# Mutating a minibinder against a Legionella DUF4949 protein

The binder in this study covered a β-sheet surface, rich in aromatic and aliphatic side chains and bordered by loops, on a DUF4949 domain-containing protein from Legionella. The binder, 89 residues long, met this surface with several strands and loops of its own. All structures and binding outcomes described here were computed, not measured.

Target sequence: MKFSTKLSLLAGALIFAGSSFADPVCPDLKEIQLGGFSVAFGTANHYFTYKLSNYNTDTSWGFIMGPFAVPTREAALEAAYSALSSMNGSGIYYHECIYSTGISDLYAIAIQDPIVIPEKLKESIKSLMQ

Starting binder sequence: DEDESDIEIIGPGADLPDDVEVRRVLIRVSGGFLLIIFEAIQDGEPVALIITPYKGELYLVRVNLKDRELTEERIERIRKIIREKLEAL

Folding the sequences together gives this model.
């Protein structure tokens, strides 16, 4: 079974044209490879793997890989570790950090600060809005 | 315009229901807000089952698609509603 997973669907969100000198530096692939994955999610034949980590940067990153057409989460994690260990190169920032897996229809993306709001900041925001 | 009553946070957890036929999987990312969208049929109805990370957890969201196409504009409206609902937790 083939997934239709489209990284290009975010191309229309390229809003930075000509205004930013400080694009984020993508996490080093070696740091991602050391971190591995903490969870697989989805359903049979449609799994993704995920890890939240700073990857030795000053912000948090959500790293996702998939889709995996395997029957179980355990099989997806095994496939993801295997694919990750074989990857080379650097992340390329294009709205988010994109890493080449070398495998058709298998995507690897690092997302900066995947909507993580510290509880103290959340309380401060609520206080200001009253 | 998207009806907020058609969008439901099922809860933390990333298990899709067993009774769905997945037809297409999409990934959308904007401003650090990731959606993994499973276009599916559940109990004969077209739905989107969406996995999204928030505050270190994975959340499952169900969207009743009704008779309307899941266009890029619609996905963006759904994303905004999901973000609002998650921030209200």
């Amino acid at each position: 079974m083939k997934f239709s997973t489209k990284l290009s669907l975010l191309a229309g969100a390229l809003i930075f044209a000509g205004s930013s000198f400080a694009d984020p530096v993508c996490p080093d692939l070696k740091e991602i490879q050391l971190g591995g994955f903490s969870v697989a999610f989805g359903t049979a034949n449609h799994y993704f793997t995920y890890k939240l980590s700073n990857y030795n940067t000053d912000t948090s990153w959500g790293f996702i890989m998939g889709p995996f057409a395997v029957p179980t989460r355990e099989a997806a994690l095994e496939a993801a570790y295997s694919a990750l260990s074989s990857m080379n190169g650097s992340g390329i920032y294009y709205h988010e950090c994109i890493y080449s897996t070398g495998i058709s229809d298998l995507y690897a993306i690092a997302i900066q600060d995947p909507i993580v709001i510290p509880e103290k900041l959340k309380e401060s925001i609520k206080s200001l809005m009253q | 315009d998207e009806d907020e009553s058609d969008i439901e946070i099922i809860g933390p957890g990333a298990d899709l229901p067993d009774d769905v036929e997945v037809r297409r999987v999409l990934i959308r990312v904007s401003g650090g807000f990731l959606l993994i969208i499973f276009e599916a049929i559940q109990d004969g109805e077209p739905v989107a089952l969406i996995i999204t990370p928030y505050k270190g957890e994975l959340y499952l969201v169900r969207v009743n698609l009704k008779d309307r196409e899941l266009t890029e504009e619609r996905i963006e409206r759904i994303r905004k509603i999901i973000r609002e609902k998650l921030e209200a937790l």

Each variant was made from the best design so far, called the parent, and compared with it. All mutations were in the binder.

## F38→T

F38, on binder strand 3, rested against target G42, H46 and F48. Once F38→T was introduced, the design became a weaker binder in the model, and the parent was kept. The variant could not be placed reliably on the target. Threonine was probably too small and polar to replace a ring lying between aromatic neighbours.

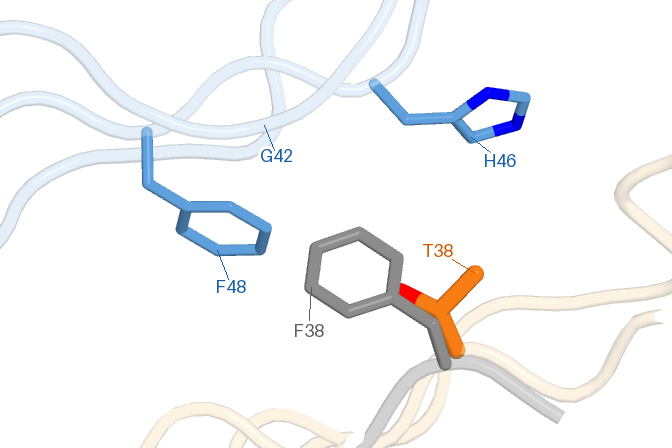
F38→T is shown with the old side chain in gray, the new one in orange, and target G42, H46 and F48 in blue. Here and below, any dashes link polar atoms that lie close in one sampled model; the text counts only contacts that most of the models share.

## R24→P and L58→I

R24, on binder strand 2, grazed target S4, while L58, on strand 5, lay against target F41 and Y50. On this prediction, the pair would make binding much weaker, and it was discarded. No dependable pose emerged. Proline lacks an amide hydrogen and may have disrupted the strand, but isoleucine's different branching could also have contributed.

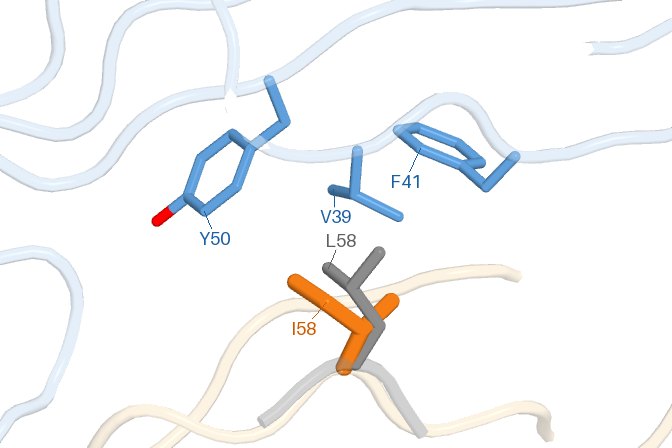
L58→I is shown near target V39, F41 and Y50, with the variant laid onto the parent's pose.

## F33→Y

F33, on binder strand 3, contacted target I115. The predicted affinity of the F33→Y variant came out about even with that of the parent, which was retained. The binder shifted, leaving the tyrosine only brushing target E96 and P114. The contact with I115 therefore appeared to be dispensable.

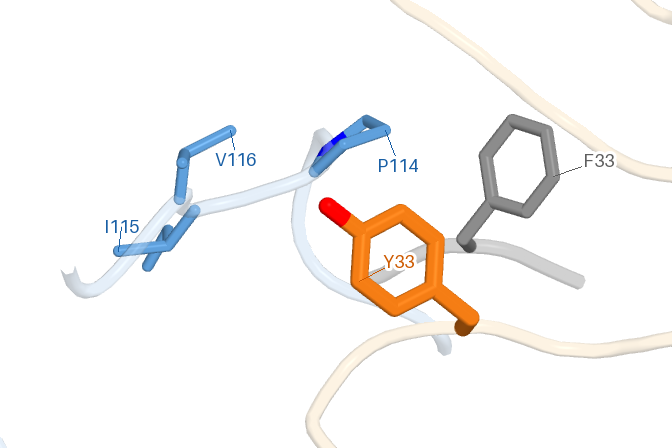
F33→Y is shown beside target P114, I115 and V116.

## L58→Q

Binder L58, the neighbour of target F41 and Y50, was next mutated alone. The predicted binding outlook for L58→Q was negative, so leucine stayed. The model gave no trustworthy arrangement of the complex. A polar amide would plausibly be a poor partner for these two rings, since burying it costs hydrogen bonds to water.

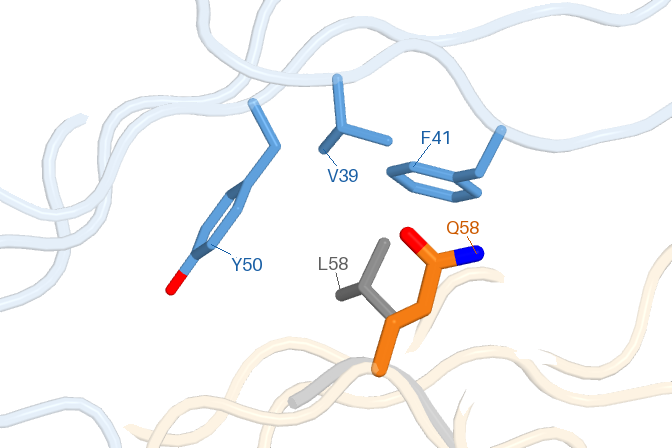
L58→Q is superimposed on the parent's pose, beside target V39, F41 and Y50.

## D15→E

D15, in a binder loop, formed a salt bridge with R73 on a target helix. With D15→E, the design became neither a tighter nor a weaker binder in the model, and aspartate was kept. Glutamate preserved the bridge and also leaned against the arginine. Either acidic side chain seemed able to reach the positive charge.

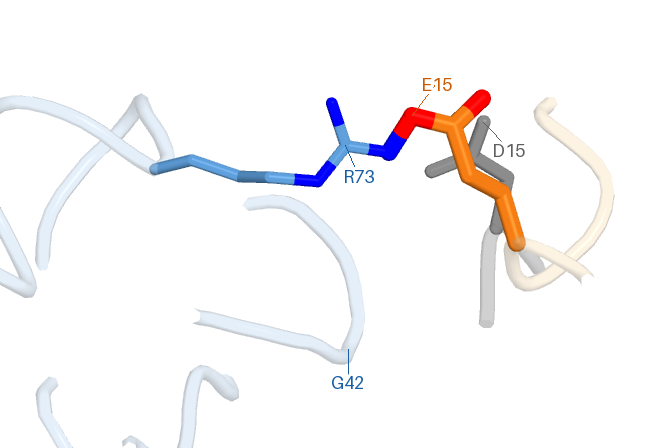
D15→E is shown with target G42 and R73.

## I36→F

I36, on binder strand 3, sat among target F41, F48 and I64. The calculation indicated that I36→F would make binding weaker, and the mutation was dropped. The variant's position on the target was uncertain. A phenyl ring suited the patch chemically but may have been too large for a space already lined by two rings.

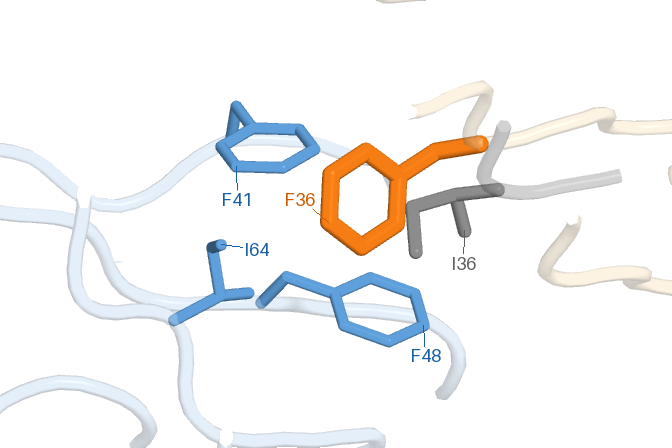
I36→F is shown with target F41, F48 and I64.

## V29→G and F33→W

V29, on binder strand 2, touched target E96 and I111, and binder F33 touched target I115. Set against the parent, the double variant came out roughly level in computed affinity and was not adopted. In a shifted pose, glycine barely reached target E96 and tryptophan skimmed I111. Either the original contacts mattered little or the two mutations offset each other.

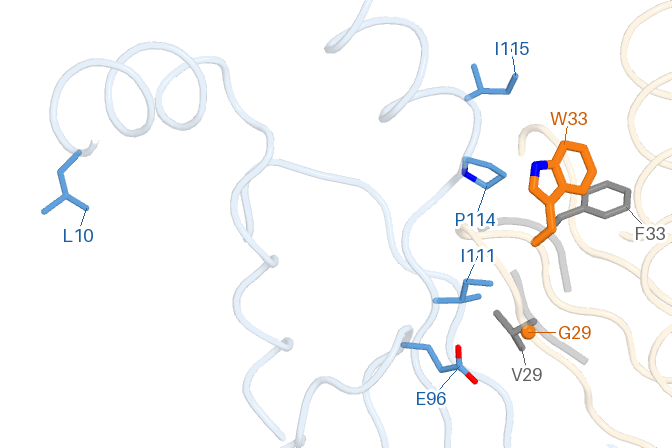
V29→G and F33→W are shown with target L10, E96, I111, P114 and I115.

## G32→L

G32, in a binder loop, lay in light contact with target I111, Q112, D113 and P114. The modelled binding outlook for G32→L was neutral, and the parent stood. The binder moved, and leucine made only a glancing contact with target P114. The added hydrophobic surface apparently found no pocket to fill.

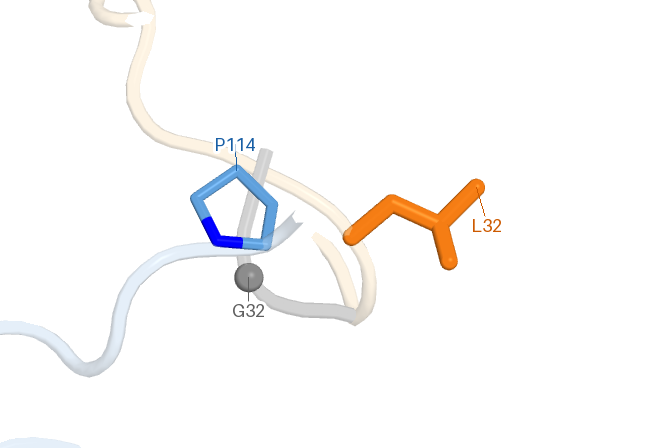
G32→L is shown near target P114, with the parent laid onto the new pose.

## L16→I

L16, in a binder loop, rested on the target loop residues G42 and T43. Once L16→I was introduced, the design became a far tighter binder by prediction, and it served as the new parent.

Isoleucine touched the same two residues, but its neighbours changed partners. Binder A14 lost contact with target F41, while binder D15 settled against F41 and G42 and formed a hydrogen bond to the G42 backbone. Branching closer to the main chain may have favored a loop conformation that seated D15 better.

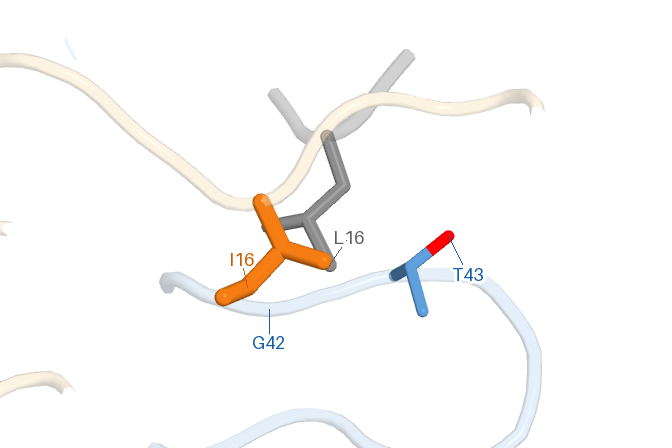
L16→I is shown with target G42 and T43.

## V22→Y

V22, on binder strand 2, lay against target H46. On this prediction, V22→Y would make binding much weaker, so valine was retained. The model could not settle on a bound arrangement. The likeliest explanation was that tyrosine needed more room than was available beside the histidine.

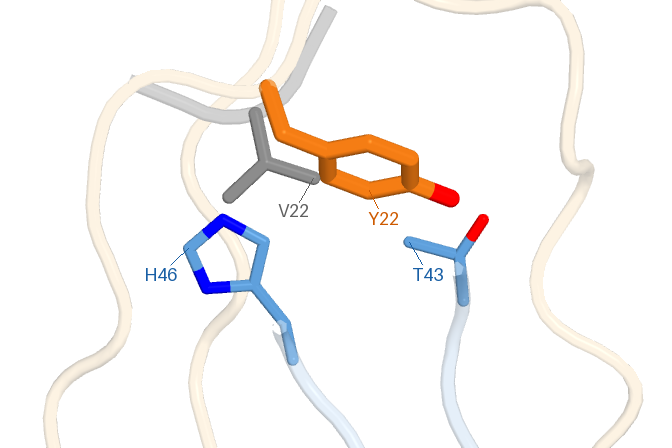
V22→Y is shown near target T43 and H46, with the variant laid onto the parent's pose.

## I36→V

Binder I36, in contact with target F41, F48 and I64, was shortened by one carbon. The predicted affinity of the I36→V variant came out ahead, and the mutation joined L16→I in the parent.

Valine kept both target phenylalanines as partners but no longer reached I64, and binder D15 lost its packing against target G42. Fewer contacts did not explain the gain. Taken with I36→F, the result suggested that a compact side chain let the surfaces fit together more easily.

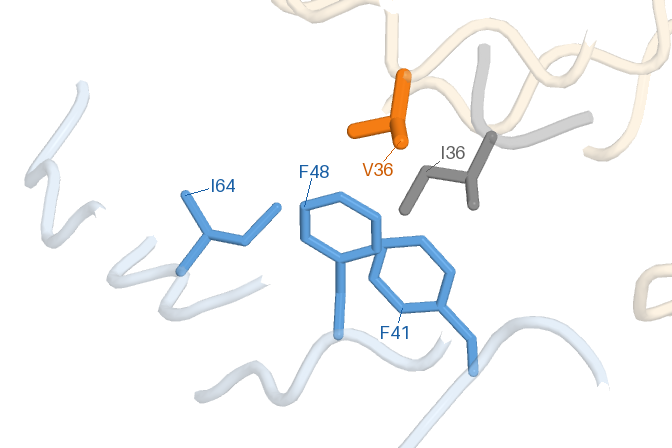
I36→V is shown with target F41, F48 and I64.

## I51→F

I51, on binder strand 4, touched target F41. The computed binding outlook for I51→F was strongly negative, and the variant was set aside. Phenylalanine reached both target F41 and G42, but binder F38 lost its contact with F41, and binder L58 lost target Y50. The ring probably acted as a wedge, gaining contact at its neighbours' expense.

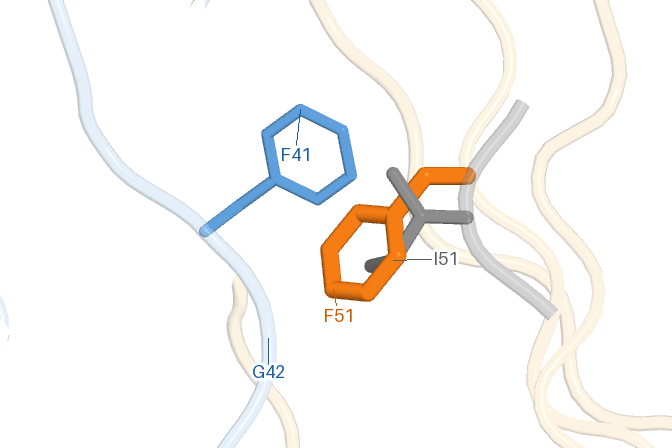
I51→F is shown with target F41 and G42.

## D18→E and R24→A

D18, in a binder loop, grazed target T43, while R24, on strand 2, had no stable target contact in this parent. Once D18→E and R24→A were introduced, the design became a tighter binder in the model, and both were carried forward.

Glutamate lightly touched target T43 and R73, and alanine nestled against target K6. Removing a positive charge near that lysine may have helped, as may extending a negative one toward R73. Neither mutation was made alone, so their shares remained unknown.

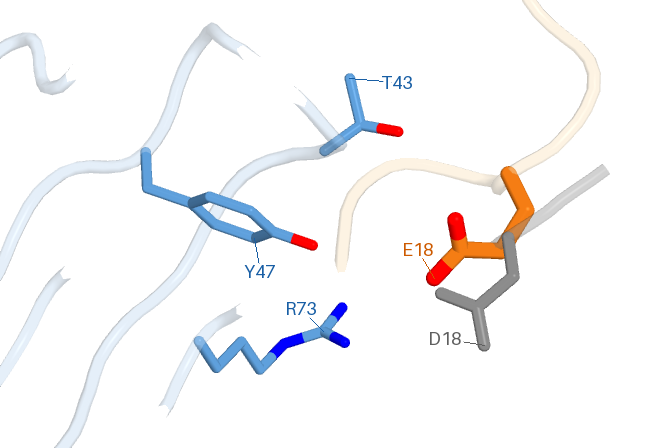
D18→E is shown with target T43, Y47 and R73.

## I51→W

Binder I51, still resting on target F41, was replaced with tryptophan. According to the model, I51→W would make binding far weaker, and isoleucine stayed. Tryptophan still touched F41, but the pose changed. Binder D15 and F38 both lost that target ring, and D15 lost its hydrogen bond to target G42. As with phenylalanine, extra bulk seemed to displace the surrounding contacts.

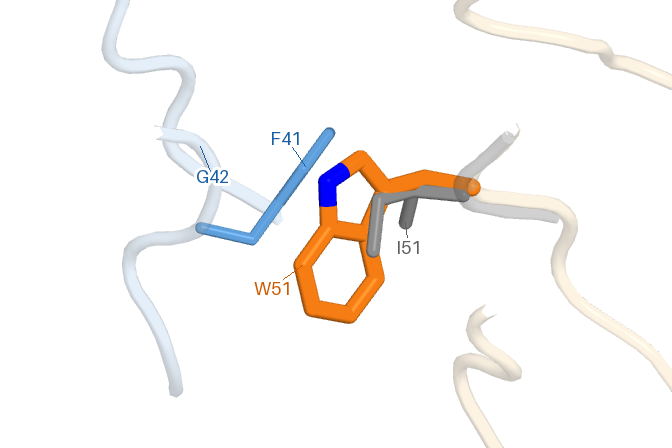
I51→W is shown with target F41 and G42, with the parent laid onto the new pose.

## A24→L

A24, on binder strand 2, sat against target K6. The expected affinity of the A24→L variant came out far behind that of the parent, which was kept. Leucine found no lasting contact with the target, and binder I27 parted from target Y107. The larger side chain may have prevented the strand from lying close to the target.

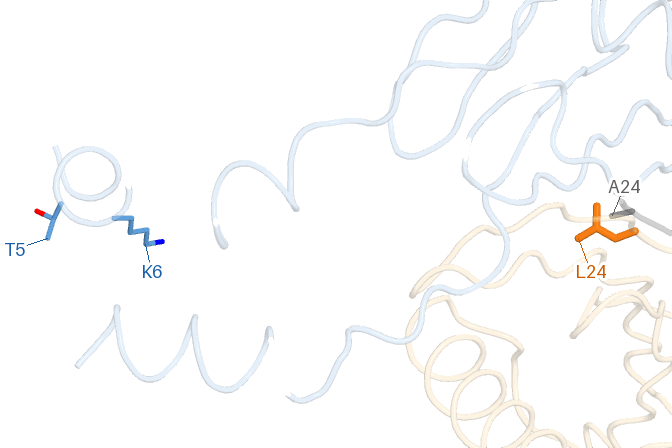
A24→L is shown with target T5 and K6.

## A24→G

Changing binder A24 to glycine removed the methyl group from the residue that touched target K6. The predicted binding outlook was negative, and alanine was again retained. Glycine made no steady contact with the target. It offered less surface and probably loosened the strand, which suggested that this position needed a side chain, though a small one.

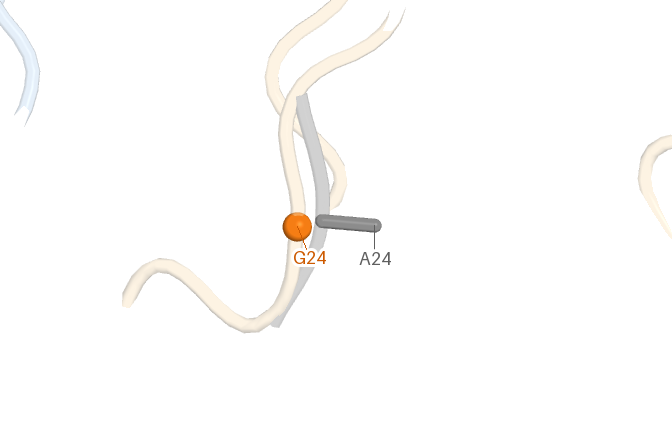
A24→G is shown with the parent laid onto the new pose and no target residue near enough to draw.

## E18→R and V25→I

Binder loop residue E18 brushed target T43 and R73. V25, on binder strand 2, made backbone hydrogen bonds with target K6 and S8 and touched L7, H46 and F48. With E18→R and V25→I, the design became a much weaker binder by prediction, and neither was kept.

Arginine only grazed target T43. Isoleucine paired with the backbone of target S4 and K6 and contacted F3, T5, H46 and F48. Binder I27 now paired with target K6 and touched L7, while binder V22 gained target F3. The strand pairing had thus slipped by two residues. That slip, or repulsion between the new arginine and target R73, could have caused the loss.

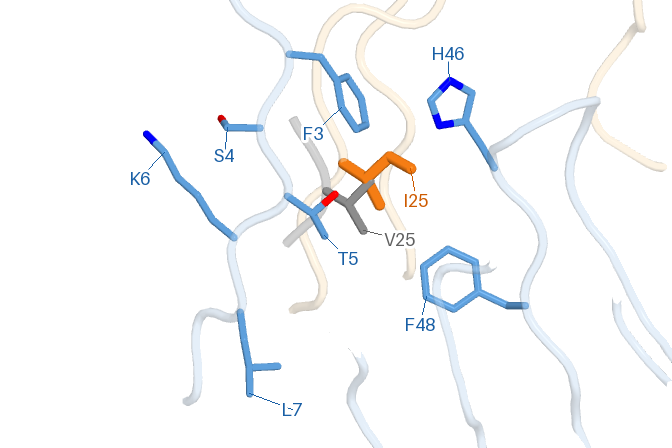
V25→I is shown with target F3, S4, T5, K6, L7, H46 and F48.

## L58→F

L58, on binder strand 5, still lay against target F41 and Y50. On this prediction, L58→F would make binding much weaker, and the parent was unchanged. The ring kept both partners and added target V39, but the binder shifted, separating its I27 from target Y107 and its F38 from target F41. A local gain appeared to have cost fit elsewhere.

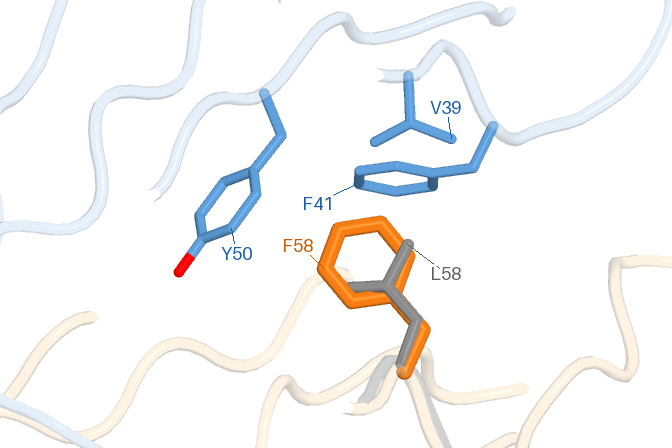
L58→F is shown with target V39, F41 and Y50, with the parent laid onto the new pose.

## L16→I, D18→E, R24→A and I36→V together

The best design carried these four mutations. It was predicted to bind far better than the starting design, and its interface was modelled with confidence.

Final binder sequence: DEDESDIEIIGPGADIPEDVEVRAVLIRVSGGFLLVIFEAIQDGEPVALIITPYKGELYLVRVNLKDRELTEERIERIRKIIREKLEAL

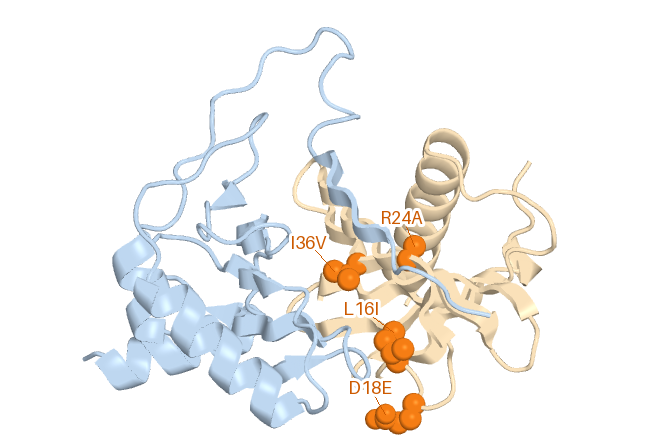
The whole final complex is shown with the target in pale blue, the binder in pale orange, and the side chains that differ from the start as orange spheres.

## What the target wants from a binder

The predictions favored a closely fitted hydrophobic cluster over target F41, F48 and Y50, formed by binder V36, F38, I51 and L58, with L34 alongside on target I64 and I111. Among the residues tried, position 38 did best with an aromatic ring, 36 with valine, 51 with isoleucine and 58 with leucine.

They also favored a design whose strand 2 paired with the target's N-terminal segment, through backbone hydrogen bonds from binder R23, V25, I27 and V29 to target K6, S8, L10 and G12. Valine suited binder position 22 and alanine position 24. In the preceding binder loop, isoleucine was preferred at 16, while either acidic residue at 15 could pair with target R73.

The changes to avoid, on these predictions, were aromatic bulk at binder positions 22, 36, 51 and 58, polar replacements at 38 and 58, and leucine or glycine at 24. R24→P with L58→I, and E18→R with V25→I, were disfavored as pairs, whereas the mutations at 29, 32 and 33 made little difference. Overall, the models favored side chains that fitted their own sites without disturbing their neighbours' contacts.